SirA is a protein of the Bacillaceae that inhibits DNA replication during sporulation. The site studied here was mostly helical, with tyrosines and aliphatic side chains lying among charged and polar ones. No binder described here was made or assayed, so structures and binding effects alike are predictions.

The target sequence was MRHYEIYLIVEEVARHYFGQEAKLFQLFLEHEQAKWSQRDLLNRQIAYISEPIPTLQVQQKLQAAFKQRLGYVTNEQTHYLEMKQEESKAELVIHSHRILLTGAGTTVCETMFFEVLRRLHACFFAVDFEHANYGWLNPIKQVRLI

The starting minibinder was NIEERKKEYKNVLKQYKKLGKKFAKVLKKGDEDSAEKTMKLVEQAVKIAKKHPKVSRIIFVEEHTGGDEGLKKLLQYAILFLN

Structure prediction before any mutation:
């Protein structure tokens, strides 16, 4: 089972750290490993370098992409997708400052969610802490600001 | 303009490093007025970050993984007043 935290990184940081994702991952990893008493402080650090999720736009794009698909169910901020033939299922939950995505079986369903997100905005950064897997869903910026 | 941004980054980083060194010295001494001195340094860092928000976000990420613990702590405290 795979668990992704997806953040919308501010443009200047995303452009600067394109190709240097490990430095961003270290920041998120410190946040994940923090004691409960430190989490509010670390949440503010992540918020300093990220944008609020455009929740209405994300919701609308997901529904438009999947409304005709059998195995798609949505309720409030939760979006569920299952493709039994591919042995894949995924659950996406939209929060104000991050998106949580859980995938099981093959990666087909979470890849379908990633495709929608990467078309919406170039600066989505996904982290799977358990597997140390991270990266841009679709970064467009190729020129660093510094 | 890339050259202007590089010049801005270098200037702002130099200012932060000076404050970080002072911050580390105040913490090491642990004098009775250390809390007042550290807050004045944090206030200066906040002013810099408000004046140079883009380069400051980049510097925060860069120094988070660096070995300068005084500067790292200074920036972490400053962020509490920027969100």
């Amino acid at each position: 089972m795979r668990h992704y935290e997806i953040y919308l990184i501010v443009e200047e940081v995303a452009r600067h750290y394109f190709g240097q994702e490990a430095k961003l991952f270290q920041l998120f990893l410190e946040h994940e490993q923090a004691k409960w008493s430190q989490r509010d402080l670390l949440n503010r650090q992540i918020a300093y370098i990220s944008e609020p999720i455009p929740t209405l736009q994300v919701q609308q794009k997901l529904q438009a992409a999947f409304k005709q698909r059998l195995g798609y169910v949505t309720n409030e901020q939760t979006h569920y997708l299952e493709m039994k033939q591919e042995e894949s299922k995924a659950e996406l939950v939209i929060h104000s400052h991050r998106i949580l995505l859980t995938g099981a079986g093959t990666t087909v369903c979470e890849t379908m969610f990633f495709e929608v997100l990467r078309r919406l905005h170039a600066c989505f950064f996904a982290v799977d802490f358990e597997h140390a897997n991270y990266g841009w869903l679709n970064p467009i910026k190729q020129v660093r600001l510094i | 303009n890339i050259e202007e941004r590089k010049k801005e980054y270098k200037n702002v980083l130099k200012q932060y490093k000076k404050l970080g060194k002072k911050f580390a010295k105040v913490l090491k001494k642990g004098d009775e007025d250390s809390a007042e001195k550290t807050m004045k340094l944090v206030e200066q860092a906040v002013k810099i970050a408000k004046k140079h928000p883009k380069v400051s976000r980049i510097i925060f990420v860069e120094e988070h993984t660096g070995g300068d613990e005084g500067l790292k702590k200074l920036l972490q405290y400053a962020i509490l007043f920027l969100n």

The binder's third helix ran past the target's Glu12, Tyr17, Leu27 and Ile49, its fourth met Glu30 and the stretch from Leu41 to Tyr48, and its first reached Leu145 and Ile146. Each candidate was built on the reference, the best design up to that point. Below, mutated residues belong to the binder and their partners to the target.

The first candidate was R5V+S56W+H64V+Q76Y. Arg5 had rested on Leu145, His64 had touched Leu27 and hydrogen-bonded to Glu30, and Ser56 and Gln76 had grazed Tyr48 and Gln45, respectively. If these mutations were made, binding would probably be severely compromised. No reliable pose emerged. Valine cannot supply the histidine's hydrogen bond, but the two new aromatics could equally have been responsible.

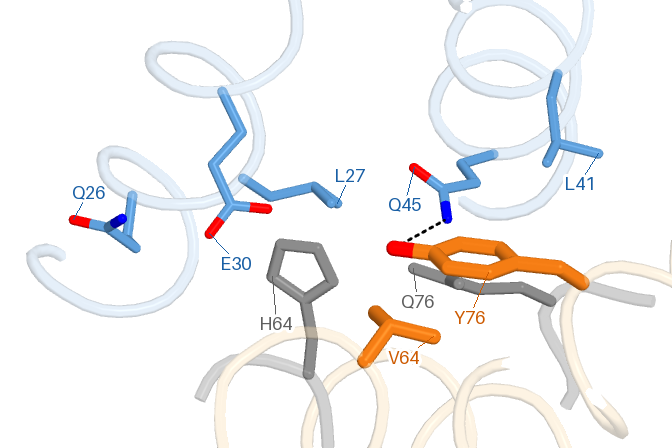
H64V and Q76Y near the target's Leu27, Glu30 and Gln45, with old side chains in gray, new ones in orange and target residues in blue. Here and below, any dashes link polar atoms that lie close in one sampled model; only those that persist from model to model count as bonds in the text.

Y9W+V61E+H64R+K72R altered Tyr9, which lay against Ile146, Val61, which sat between Tyr17 and Ile49, and two partners of Glu30, His64 and the salt-bridging Lys72. Binding was expected to fall far below that of the reference, and the binder could not be placed with confidence. Burying a carboxylate in the valine's hydrophobic seat was one plausible cause.

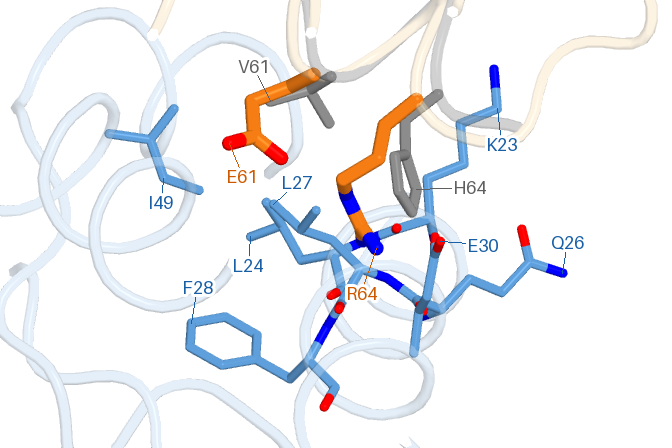
H64R and V61E, laid onto the earlier pose, near the target's Leu24, Leu27, Glu30 and Ile49.

R5Y+R57Q replaced the Leu145 contact and Arg57, which formed a salt bridge with Glu12 while lying along Tyr48 and hydrogen-bonding to its backbone. Engineered into the reference, the pair loosened predicted binding. The pose was uncertain, though glutamine, shorter and neutral, seemed unlikely to serve both of the arginine's partners.

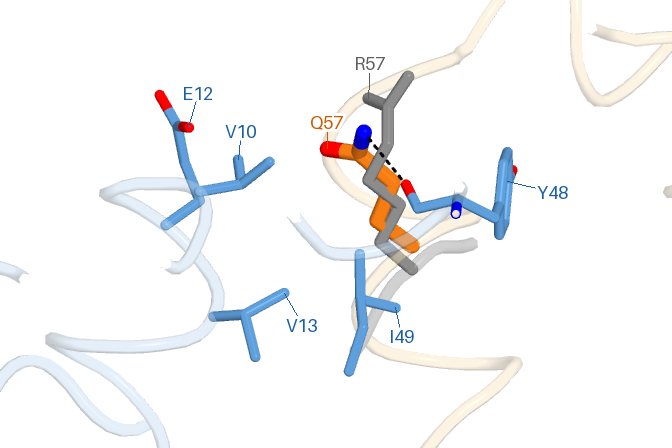
R57Q beside the target's Glu12, Tyr48 and Ile49.

In S56E+I58H, the serine had only brushed Tyr48, whereas Ile58 had nestled among Glu12, His16 and Ile146, its backbone bonded to Tyr17. With these changes, binding would probably be badly weakened. There was no dependable model to inspect, but a polar ring may have fitted poorly where a branched hydrocarbon had been.

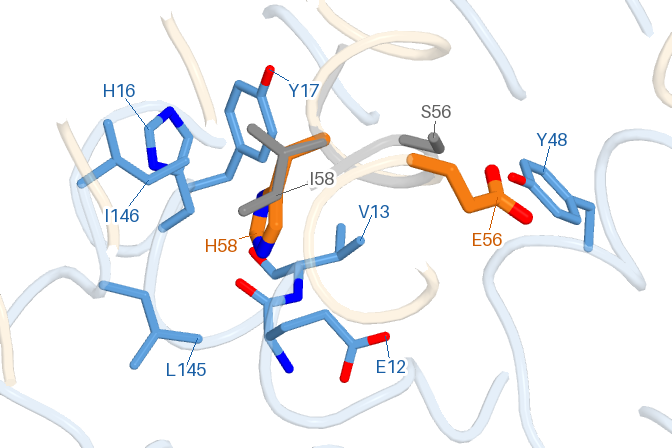
I58H and S56E, laid onto the earlier pose, near the target's Glu12, His16, Tyr17 and Tyr48.

K6A+K54V+I58A shortened that same isoleucine and two lysines, Lys6 against Ile146 and Lys54 against Glu12. Binding was expected to decrease sharply. Again no arrangement was convincing. Lost packing, and less positive charge near Glu12, may both have contributed.

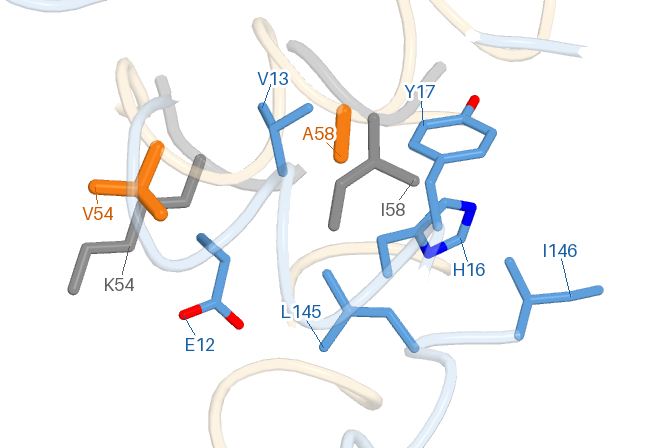
I58A and K54V near the target's Glu12, Val13, His16 and Tyr17.

R5V+V61E+K72I+I79V changed Arg5 at Leu145, Val61 at Tyr17 and Ile49, Lys72 at Glu30, and Ile79, which leaned on Arg44, Gln45 and Tyr48. The set greatly loosened modelled binding and left the pose unresolved. Glu61 was again a suspect, as was removing the charge needed for the Glu30 salt bridge.

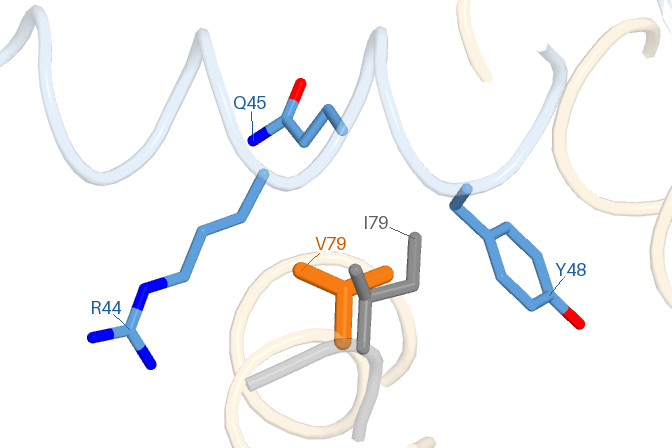
I79V, laid onto the earlier pose, beside the target's Arg44, Gln45 and Tyr48.

R5M+T65S exchanged the arginine on Leu145 and a threonine that touched Gln26. If both were made, binding would probably improve, and this candidate became the reference. Met5 kept the Leu145 contact, while Ser65 had no lasting partner. Methionine may have suited a leucine neighbour better than a charged side chain did, although the two effects were not separated.

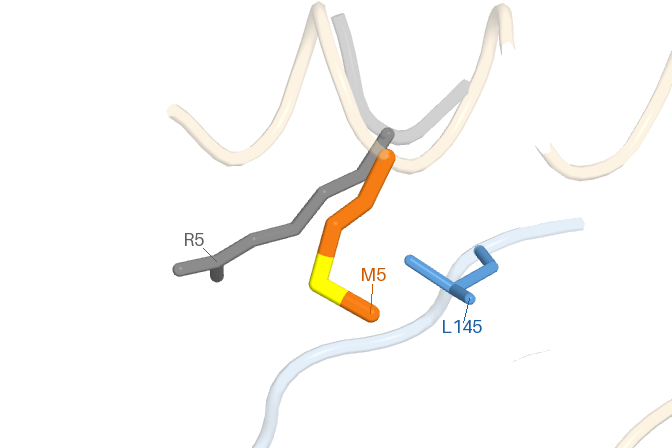
R5M next to the target's Leu145.

H64Y+I79A enlarged the histidine at Leu27 and Glu30 and trimmed the isoleucine at Gln45 and Tyr48. Binding was expected to decrease relative to the reference. Tyr64 touched the same residues without the Glu30 hydrogen bond, Ala79 met Arg44 instead of the isoleucine's partners, and the binder's Asn83 gained a bond to the Tyr48 backbone. The losses may have outweighed that gain in this particular setting.

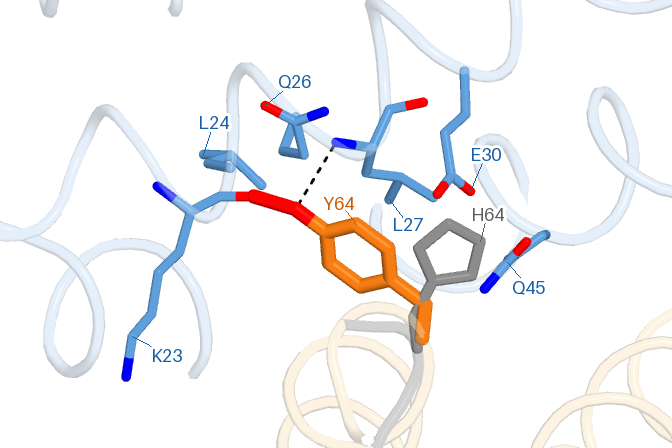
H64Y near the target's Gln26, Leu27, Glu30 and Gln45.

S56L+L80F added bulk at Ser56, on the fringe of Tyr48, and at Leu80, which contacted Leu41 and bonded through its backbone to Arg44. The mutations roughly preserved predicted binding and were not kept. Leu56 settled against Tyr48, Phe80 covered Leu41 and Arg44, and the binder's Arg57 and Phe60 reached Ile49. Extra contact here apparently bought little.

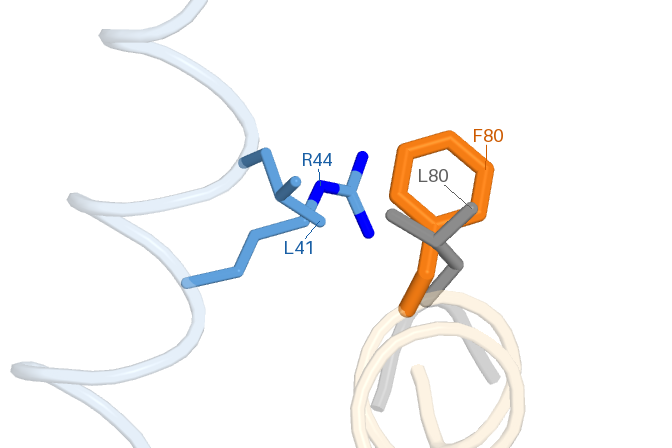
L80F beside the target's Leu41 and Arg44.

Y16F removed a hydroxyl from a first-helix residue with no persistent target contact. With this single mutation, binding would probably be improved, and it was carried forward. Phe16 also stayed clear of the target, though the binder's Arg57 now touched Ile49. The benefit may have been indirect, perhaps through better packing within the binder.

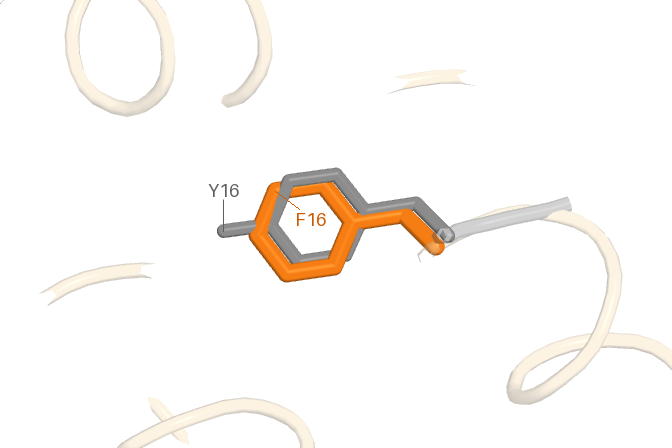
Y16F in the binder, with no target residue close enough to be drawn.

E4K+H64Y combined a charge reversal away from the interface with replacement of the histidine at Leu27 and Glu30. Binding was expected to drop steeply. Yet Tyr64 retained both contacts and the Glu30 hydrogen bond and added Leu42, while Lys4 had no stable partner. The contacts did not explain the result.

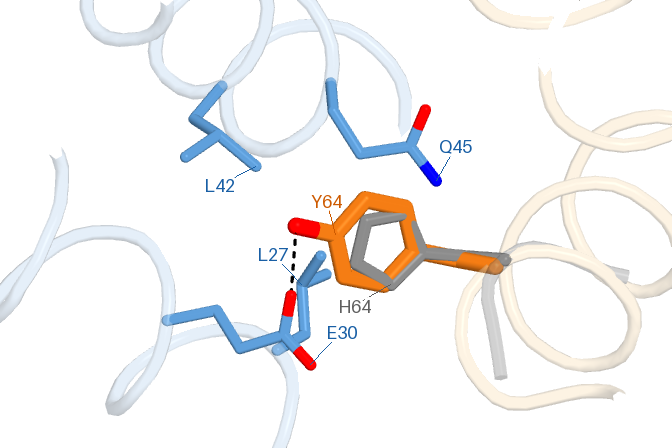
H64Y among the target's Leu27, Glu30, Leu42 and Gln45.

E63S+H64Y+L80A paired the same histidine mutation with changes at Glu63, which had no regular partner, and Leu80, then against Leu41 and Arg44. Together they tightened predicted binding, giving a new reference. Tyr64 lay on Leu27 and Glu30 and hydrogen-bonded to Gln45, Ser63 stayed free, and Ala80 only skimmed its neighbours. The binder's Ile58, Val61 and Glu62 gained packing with Tyr17, Leu24 and Lys23, respectively, although Arg57 left Ile49 and Glu62 lost its His16 bond and Tyr17 packing. The smaller side chains may have let the helices reseat around the tyrosine.

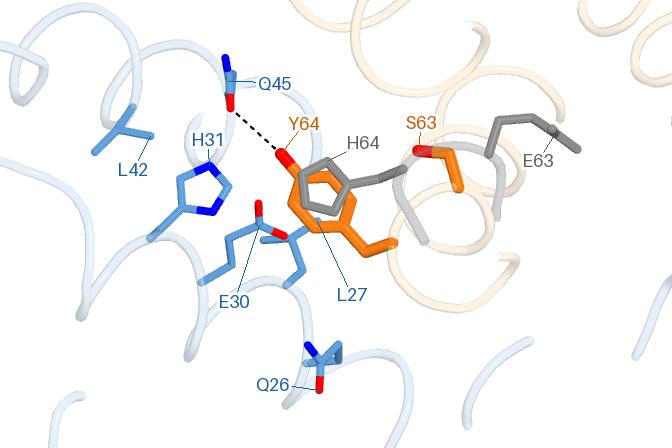
H64Y and E63S near the target's Leu27, Glu30, His31 and Gln45.

E62Q neutralized a glutamate that formed a salt bridge with Lys23 and bonded to Tyr17 through both side chain and backbone. Binding would probably be about unchanged, so the reference stayed. Gln62 kept only the backbone bond, and the binder's Ala80 gained one to Arg44. The Lys23 salt bridge seemed dispensable, as solvent-exposed ion pairs often are.

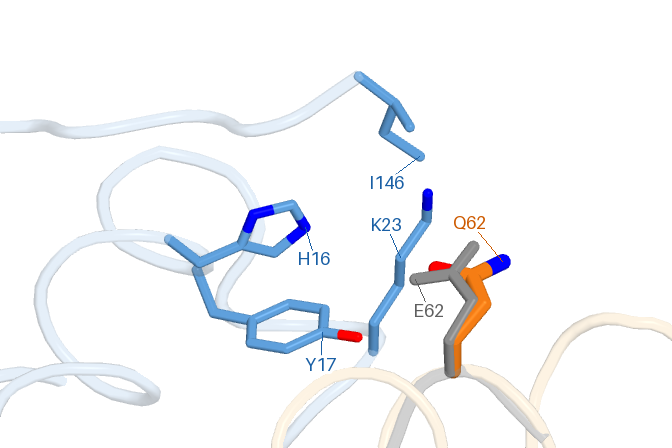
E62Q near the target's His16, Tyr17 and Lys23.

K72H+N83E replaced the lysine paired with Glu30 and the terminal asparagine, which lightly touched Arg44. Binding was expected to decrease greatly. Neither new residue held a target contact, and the binder's Glu62 shifted its packing from Lys23 to Tyr17 and bonded to His16. Histidine, shorter and mostly neutral, was probably a poor partner for Glu30, though Glu83 could have shared the blame.

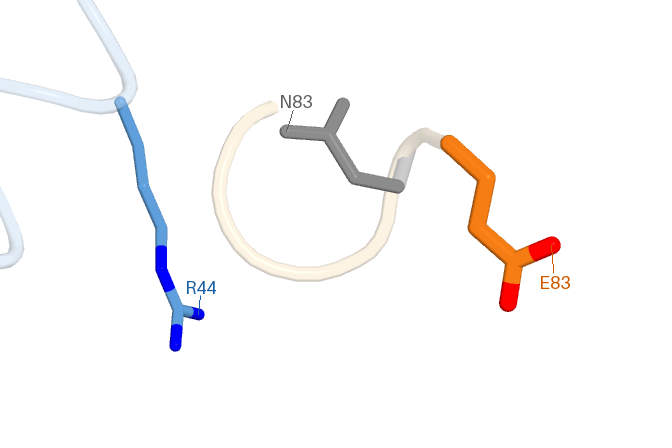
N83E near the target's Arg44.

V61F+E62M+N83E changed the valine enclosed by Tyr17, Leu24 and Ile49, the glutamate at Tyr17 and Lys23, and the asparagine near Arg44. The combination loosened modelled binding substantially. Phe61 extended to Lys23 and Leu27, Met62 kept just the backbone bond, and Glu83 formed a salt bridge with Arg44, but the binder's Ile58 lost Val13. The ring may have been too large for the valine's space, despite its extra contacts.

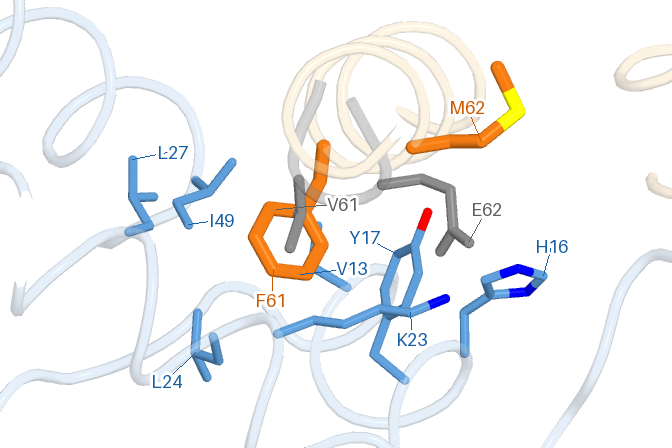
V61F and E62M among the target's Val13, Tyr17, Lys23, Leu24, Leu27 and Ile49.

R57Y+F60Y replaced the arginine spanning Glu12 and Tyr48 and the phenylalanine lying on Leu27, Gln45, Tyr48 and Ile49. If these were made, binding would probably be compromised. The binder moved to another surface, with Tyr57 against Thr111, Phe114, Glu115 and Arg118 and bonded to the Leu137 backbone, and Tyr60 at Trp136 and Pro139. Losing the salt bridge and adding a hydroxyl to a largely nonpolar patch may have disfavored the original site.

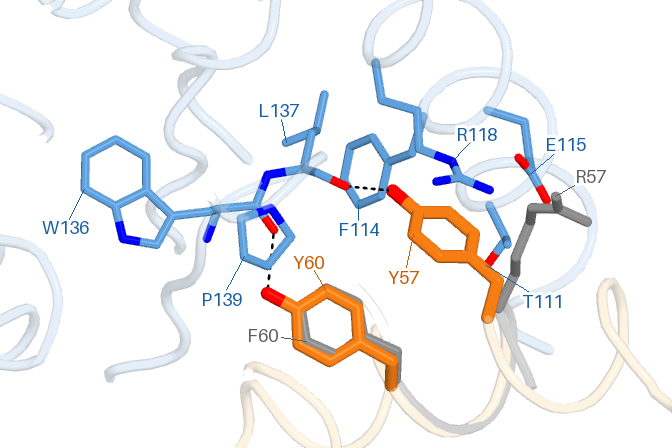
R57Y and F60Y, with the old binder laid onto the new pose, near the target's Phe114, Glu115, Arg118, Trp136 and Pro139.

E62M+G66S+I79A+F81Y altered the glutamate at Tyr17 and Lys23, the isoleucine on Gln45 and Tyr48, and two residues outside the interface. Binding was expected to increase, and this became the reference. Met62 retained the backbone bond, Ala79 now kept both of the isoleucine's partners, and Ser66 and Tyr81 stayed off the target. The binder's Val61 gained Val13, Gln76 made a backbone bond to Gln45, and Ala80 closed on Leu41. A closer approach of the fourth helix was plausible, but no single mutation could be credited.

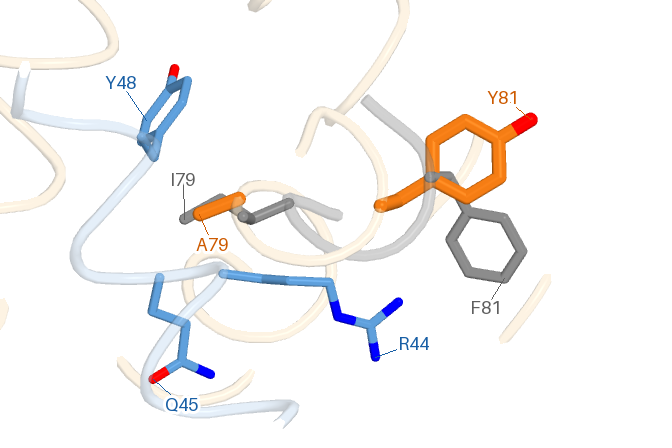
I79A and F81Y near the target's Arg44, Gln45 and Tyr48.

I2A+K72H+Q76E+A80I changed the uninvolved Ile2, Lys72 at Glu30, Gln76 at Gln45, and Ala80 at Leu41 and Arg44. These mutations loosened predicted binding. Ala2 brushed Leu145 and Ile80 kept the alanine's partners, but His72 scarcely reached Glu30, and Glu76, still on Gln45, brought its own negative charge near Glu30. Contacts were gained at Ile146 and lost at Val13, Gln26 and Tyr48. Trading attraction for repulsion at Glu30 was a likely cost.

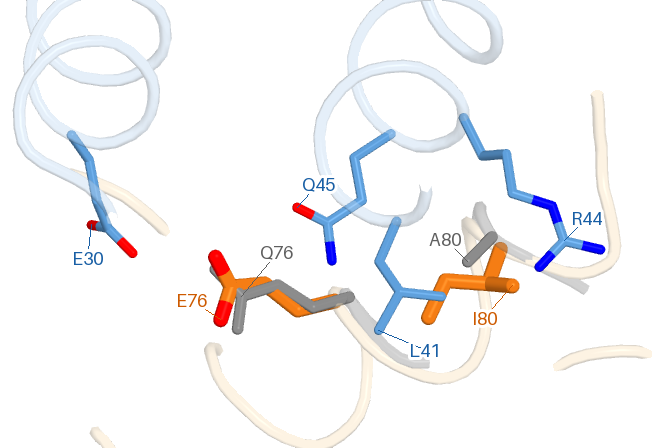
A80I and Q76E near the target's Glu30, Leu41, Arg44 and Gln45.

The best design overall thus carried R5M+Y16F+E62M+E63S+H64Y+T65S+G66S+I79A+L80A+F81Y. It had a confidently modelled interface and was predicted to bind far better than the starting binder.

Its sequence was NIEEMKKEYKNVLKQFKKLGKKFAKVLKKGDEDSAEKTMKLVEQAVKIAKKHPKVSRIIFVMSYSSGDEGLKKLLQYAAAYLN

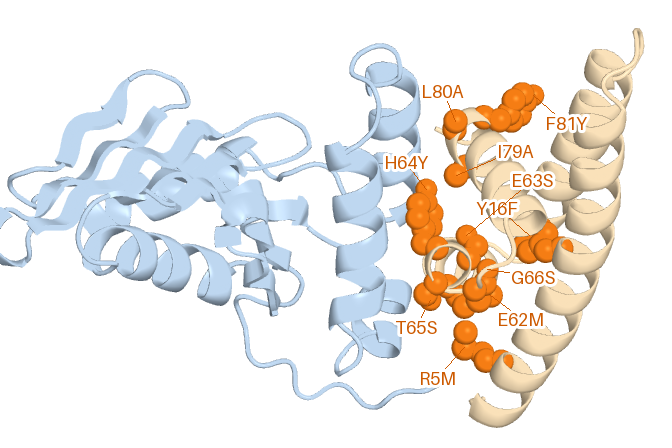
The final complex, with the target in pale blue, the binder in pale orange and side chains that differ from the start as orange spheres.

The predictions favored a nonpolar core on the binder's third helix: Ile58 against the target's Val13, His16 and Tyr17, a compact Val61 among Tyr17, Leu24 and Ile49, and Phe60 across Leu27, Tyr48 and Ile49. They also favored long, positive side chains at Arg57 and Lys72, facing the target's Glu12 and Glu30. Every candidate that altered any of these positions fared worse, although always with other mutations present. Position 62 kept its backbone bond to the target's Tyr17 throughout the modelled variants at this site and did not appear to need a charge.

Tyr64, which ended against the target's Leu27 and Glu30 and bonded to Gln26 and His31, was favored only in the company of Ser63 and Ala80. Alanines at 79 and 80 sufficed opposite the target's Leu41-to-Tyr48 stretch in that setting, and Phe16 helped without touching the target. The predictions argued against charge or bulk at 61, shortening or polarizing Ile58, neutralizing either basic anchor, and placing an acid near the target's Glu30.